Side-chain changes in a nanobody against a phage tail assembly protein

The target was a phage tail assembly protein from Plasticicumulans sp., possibly a single domain of it: MSDEREVVTLRYPVEFGGRRIEELRLRRPRAGDLIATDRVQGAHAKDAALAGHLAEVEPEVIRALDGADWMAVREVLAGFLFPIQAASDVP

The starting nanobody, numbered sequentially along its chain, was: QVQLQESGGGSVQPGGSLTLSCAASGYTSSPFRMGWFRQAPGKENEGVAAILTITGSTTYADSVKGRFTISRDNAKDTVYLRMNSLKPEDTAIYYCASDFMGSGVFSVETYWGQGTQVTVSS

The predicted pose of the binder on its target:
């Protein structure tokens, strides 16, 4: 079975719980992951909750990301939620 | 406002090659993804290839894997689609697309080019 996770290599690794985290491996979201964000307020906060679920890391790890790494993570999240094969009307 | 200009379309014989390019302008913020869709006569549009802006991760439709390559020139806001081993079924209007996040990752706005015709016939 191939690894279906998207990998984000951190430009600025995170230290947490005695571990040095150098990459996040994000699985594709399920409906439950999205539903879990319904009560979270704020666009970055919703994105962070989703990222933590998909990367299977503590929320503190996501909050400690450098801003550039955070933007790379958000890019992957958006790509999961809106795959290119999802048809949209072409003008 | 965001504008996308495709170029590079044309007619080729089966087995031939073409490279499409798409120049983007008018951004106030960068897209998170750029890509190509195509629409063949009488068919729904389909996603062909996409590249994420920061990570560079690429995605391809199964029908084009190994034959098409997407790339992006970060300095020029230009995305390319190199198409090799072209087949008659690749005949379509090819549209460049740029995807932007809304307030977060849960909404996306897509901007489209005008399209460029690719015709593969003997």
């Amino acid at each position: 079975m191939s690894d279906e996770r998207e990998v984000v290599t951190l430009r600025y690794p995170v230290e947490f719980g005695g571990r040095r985290i150098e990459e996040l491996r994000l699985r594709r979201p399920r409906a439950g992951d999205l539903i879990a964000t319904d009560r979270v307020q704020g666009a970055h906060a919703k994105d962070a909750a989703l990222a933590g679920h998909l990367a299977e890391v503590e929320p503190e790890v996501i909050r400690a990301l450098d801003g550039a790494d955070w933007m790379a993570v958000r890019e992957v999240l958006a790509g999961f939620l809106f795959p290119i094969q999802a048809a949209s009307d072409v003008p | 406002q965001v504008q996308l200009q495709e170029s590079g379309g044309g007619s080729v014989q089966p087995g031939g090659s073409l490279t499409l390019s798409c120049a983007a302008s008018g951004y106030t913020s960068s897209p998170f993804r750029m890509g190509w869709f195509r629409q063949a006569p009488g068919k729904e549009n389909e996603g062909v290839a996409a590249i994420l802006t920061i990570t560079g991760s690429t995605t391809y439709a199964d029908s084009v894997k190994g034959r098409f390559t997407i790339s992006r020139d970060n300095a020029k806001d230009t995305v390319y689609l190199r198409m090799n081993s072209l087949k008659p079924e690749d005949t379509a209007i090819y549209y460049c697309a740029s995807d932007f996040m809304g307030s977060g990752v849960f909404s996306v706005e897509t901007y489209w080019g005008q399209g460029t015709q690719v015709t593969v016939s003997s």

All structures and outcomes here were computed, and no affinity was measured.

The first mutant changed V to E at position 105 and S to L at position 107, both in CDR3. V105 had packed against target D47, R74, L77, A78 and L81, with a backbone hydrogen bond to D47, while S107 only grazed target F82. On this prediction, the changes would make binding far weaker. No reliable pose emerged. A carboxylate among nonpolar residues and beside D47 was plausibly costly, though neither change was tested alone.

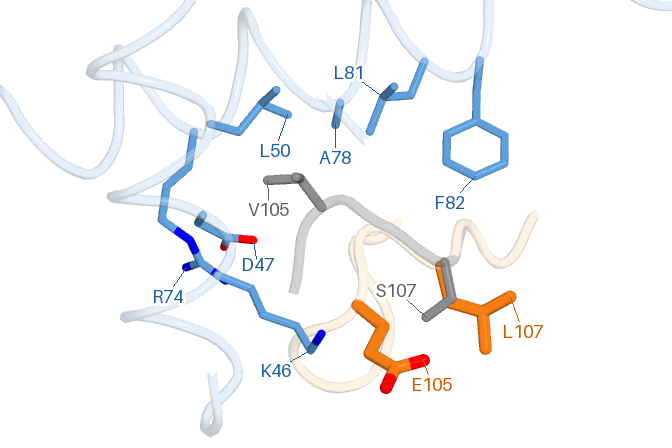
V to E at 105 and S to L at 107, laid onto the earlier pose near target D47, L81 and F82, with old side chains gray, new ones orange and target residues blue. Only one of the repeated predictions is pictured each time, with dashes for its possible hydrogen bonds; the discussion ignores those that don't recur across predictions.

The next mutant changed F to Y at position 106, whose ring had rested on target K46, L50 and L81. So edited, the binder was expected to bind about as strongly as the starting design, which remained the lead. Y106 kept only L81, and binder V105 lost its hydrogen bond, while binder M101 gained packing on target E75. An added hydroxyl seemed tolerable but unhelpful.

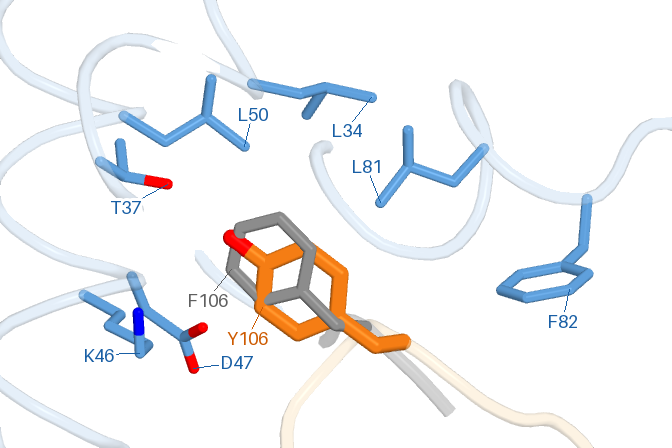
F to Y at 106, near target K46, L50 and L81.

Another mutant combined R to K at position 33, in CDR1, with F to W at position 106. R33 had hydrogen-bonded to the backbone of target F82 and packed on I84; F106 had the contacts just described. The pair rendered the binder far less potent in the prediction, and its placement was uncertain. Lysine may have lacked arginine's reach, or tryptophan may have been too bulky.

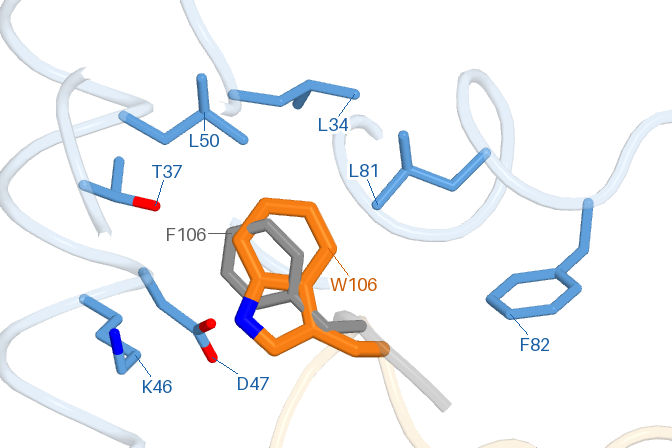
F to W at 106, near target K46, L50 and L81.

R to Q at position 33 came with I to F at position 54, in CDR2. R33 had held target F82 and I84, and I54 had packed on target M71, A72 and E75, with a backbone hydrogen bond to E75. This mutant was predicted to stick far worse than the current lead. Without a dependable pose, a shorter donor at 33 and a larger ring at 54 were both suspects.

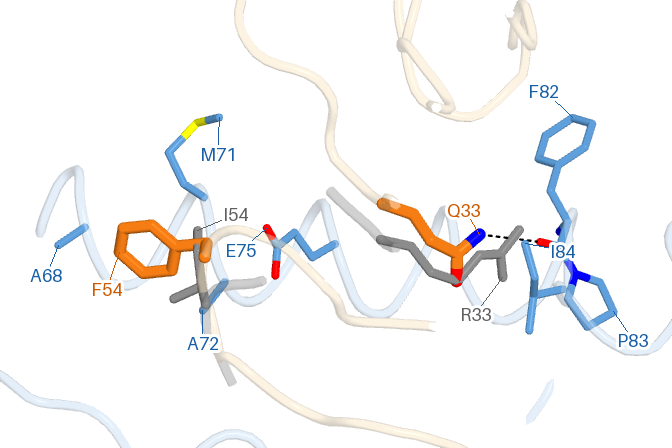
I to F at 54 and R to Q at 33, with target M71, E75, F82 and I84.

A single change, S to I at position 57 in CDR2, replaced a hydrogen-bond partner of target E6. On this prediction, it would make binding stronger, and the mutant became the current lead. I57 packed on E6, while binder T55 gained packing on target A72 and E75, and M101 on E75. Covering the glutamate's nonpolar stem apparently offered more than the hydrogen bond had.

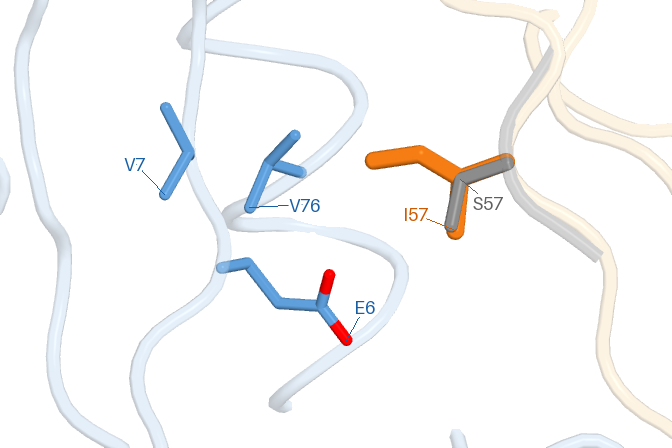
S to I at 57, near target E6, V7 and V76.

Next came F to H at position 32, in CDR1, and F to V at position 106. F32 had lain on target E75 and A78, and F106 on target T37, K46, L50 and L81. With these changes, the binder was expected to bind far less strongly. The model could not place it with confidence. Either a more polar ring at 32 or a smaller side chain at 106 could have weakened the packing.

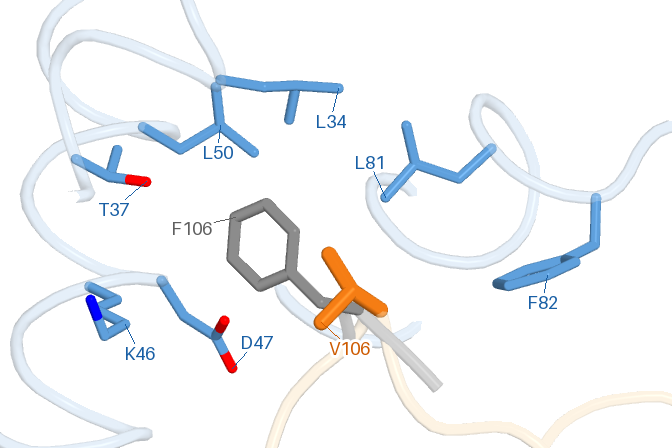
F to V at 106, near target T37, K46, L50 and L81.

The following mutant changed S to G at position 103 and V to A at position 105. S103 had only brushed target A43 and R74, whereas V105 had packed on target D47, R74, L77 and A78. The changes left predicted potency about the same and were not kept. A105 retained the backbone bond to D47 and packing on L77 and A78, and binder F106 reached target L34. A methyl group seemed sufficient here.

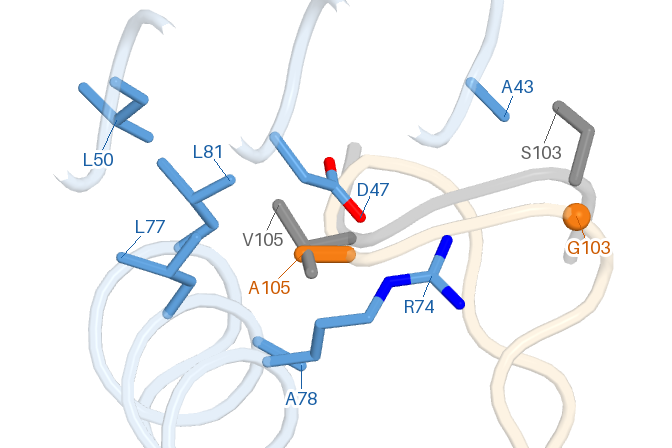
V to A at 105 and S to G at 103, near target A43, D47, R74 and L77.

T to I at position 53 was paired with V to T at position 108. The backbone of T53 had hydrogen-bonded to target E75, and V108 had packed on target F82. This mutant was predicted to stick about as well as the current lead, which stayed. Both contacts survived, although binder T55 and M101 lost packing on E75. Presumably the backbone bond needed no particular side chain, and threonine matched valine's shape.

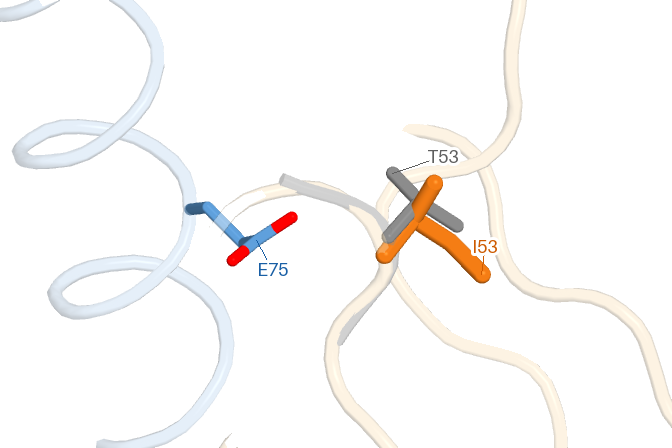
T to I at 53, beside target E75.

Then came R to P at position 33 and T to A at position 59. R33 had bonded to the backbone of target F82, while T59 hardly reached target I84. On this prediction, binding would be far weaker, with no trustworthy pose. Proline could not donate that bond. Every replacement of R33 had fared badly, suggesting that it mattered, but each had come with a second change.

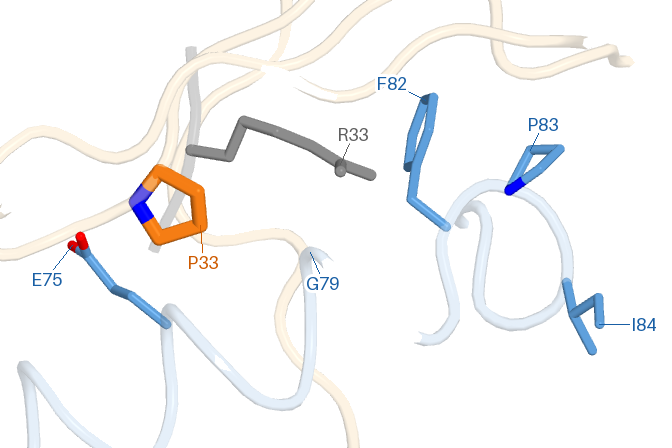
R to P at 33, near target F82, P83 and I84.

Within CDR3, a mutant changed G to L at position 104 and V to P at position 108. G104 had skimmed target A43, D47 and R74, and V108 had rested on target F82. So edited, the binder was expected to bind far less strongly, and no convincing pose was found. Replacing a flexible glycine or introducing a rigid proline might have distorted the loop.

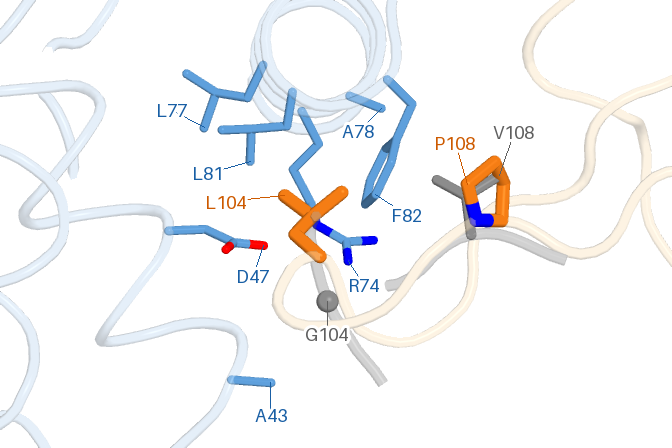
G to L at 104 and V to P at 108, near target D47, R74 and F82.

V to I at position 105 enlarged the residue lying on target D47, R74, L77 and A78. It rendered the binder less potent in the prediction. I105 added packing on target L81 but lost the backbone bond to D47, and binder F106 left target L50. Crowding was a plausible cause, since alanine had fitted, although the Y106 mutant had lost those same contacts without penalty.

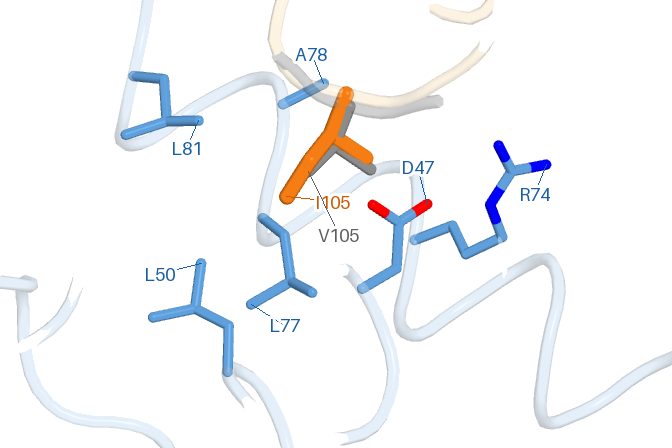
V to I at 105, near target D47, L77 and L81.

I to G at position 54 removed the side chain covering target M71, A72 and E75. This mutant was predicted to stick far worse than the current lead. G54 kept its backbone bond to E75, but the packing vanished, and binder T53 and T55 each lost a hydrogen bond to E75. Isoleucine probably both covered the helix and steadied CDR2.

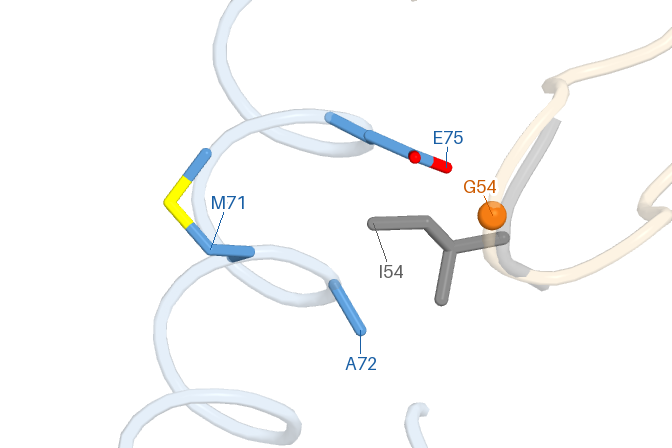
I to G at 54, near target M71, A72 and E75.

Another CDR3 mutant changed D to F at position 99 and G to L at position 102, where neither residue had steadily touched the target. On this prediction, binding would be stronger, and both changes entered the current lead. The new residues made no steady contact either, so contacts did not explain the gain. A better-supported loop shape was one possibility.

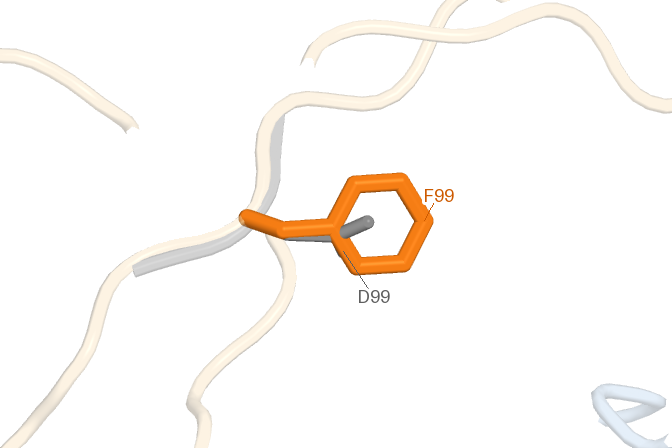
D to F at 99, with no target residue close enough to be drawn.

L to Q at position 52 was combined with V to A at position 105. L52 had packed on target E75 and V76, and V105 on target D47, R74, L77, A78 and L81. With these changes, the binder was expected to bind more strongly, and it became the current lead. Q52 hydrogen-bonded to both the backbone and the side chain of E75. A105 kept its bond to D47, and binder F106 again reached target L34. The glutamine's bonds offered an attractive explanation, but neither change was isolated.

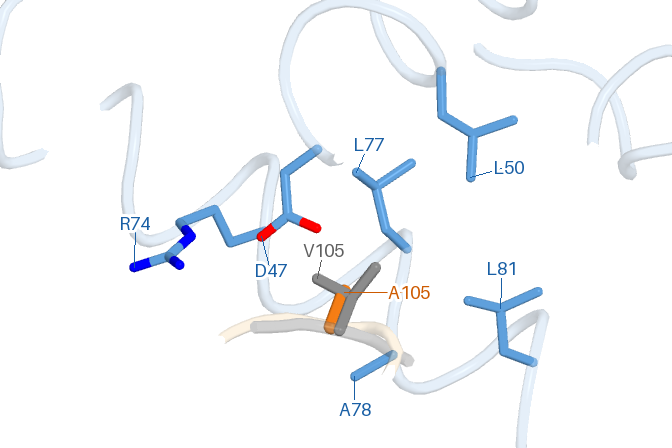
V to A at 105, near target D47, L77 and A78.

Q to E at position 52 came with T to S at position 55. Both old residues had hydrogen-bonded to target E75, and T55 had also packed on target A72. The pair rendered the binder far less potent in the prediction. E52 lost its hydrogen bonds and put a negative charge beside E75, suggesting repulsion. S55 kept its bonds but lost A72, and binder I57 left target E6, so charge may not have been the only cause.

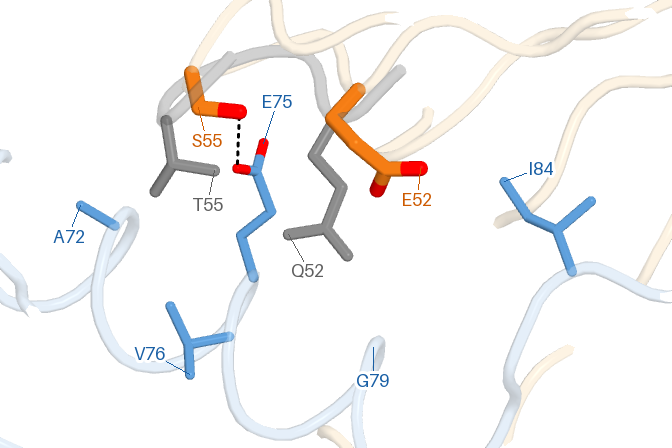
Q to E at 52 and T to S at 55, near target A72, E75 and V76.

F to I at position 32 was joined by F to Y at position 99. F32 had covered target E75 and A78, while F99 only grazed target I84. This mutant was predicted to stick far worse than the current lead. I32 scarcely reached the helix, binder Q52 lost its bonds to E75, and M101 left A78. Y99 still only grazed I84. Losing the ring at 32 may have loosened its neighbours, though the added hydroxyl could have contributed.

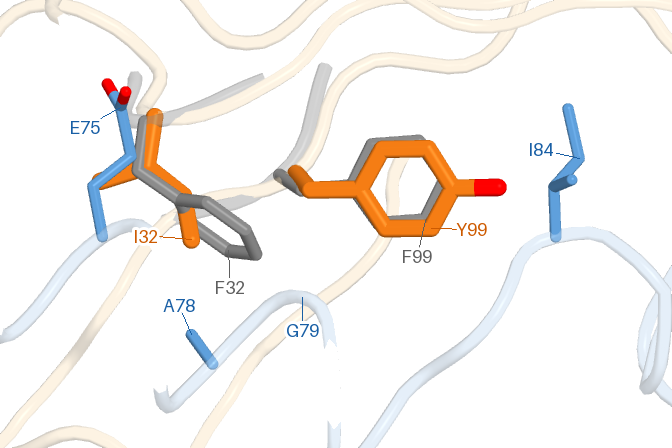
F to I at 32 and F to Y at 99, near target E75, A78 and I84.

M to V at position 101 shortened a CDR3 side chain that had packed on target R74 and A78. On this prediction, it would make binding far weaker. V101 hardly touched either residue, so methionine's length was probably needed to reach the helix.

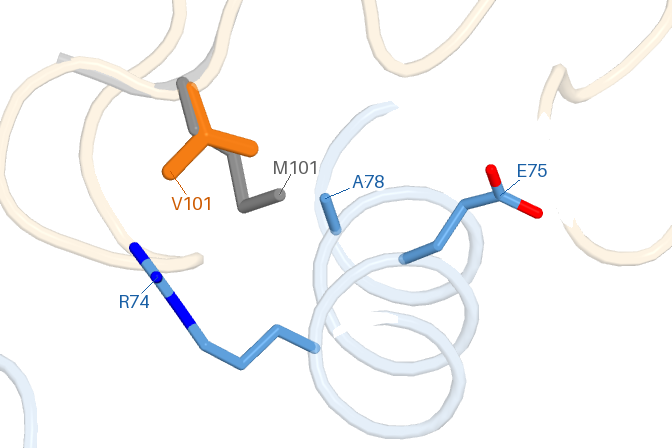
M to V at 101, near target R74, E75 and A78.

The best design carried Q52, I57, F99, L102 and A105. It had a confidently modelled interface and was predicted to bind far better than the starting nanobody: QVQLQESGGGSVQPGGSLTLSCAASGYTSSPFRMGWFRQAPGKENEGVAAIQTITGITTYADSVKGRFTISRDNAKDTVYLRMNSLKPEDTAIYYCASFFMLSGAFSVETYWGQGTQVTVSS

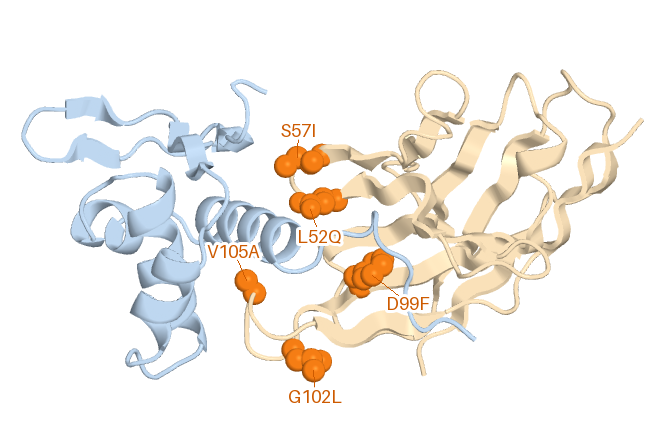
The final complex, with the target pale blue, the binder pale orange and the changed side chains as orange spheres.

The predictions favored a binder that gripped the target helix around E75, with a neutral hydrogen-bond donor at 52, bonds from binder residues 53 to 55, and nonpolar cover from F32, I54 and the long M101. They favored a small residue at 105 beside target D47, an F or Y ring at 106 against target L81, and isoleucine at 57 against target E6. Large nonpolar residues at 99 and 102 helped as a pair. Binder R33 appeared worth keeping for target F82 and I84, and framework N45 and W112 held the target's tail around V90 in the final model.

The predictions argued against trimming I54 or M101 and against enlarging residue 105. Less certainly, because the evidence came from paired changes, they disfavored acidic residues facing target D47 or E75, replacing F32 or R33, and putting bulk at 104 or proline at 108.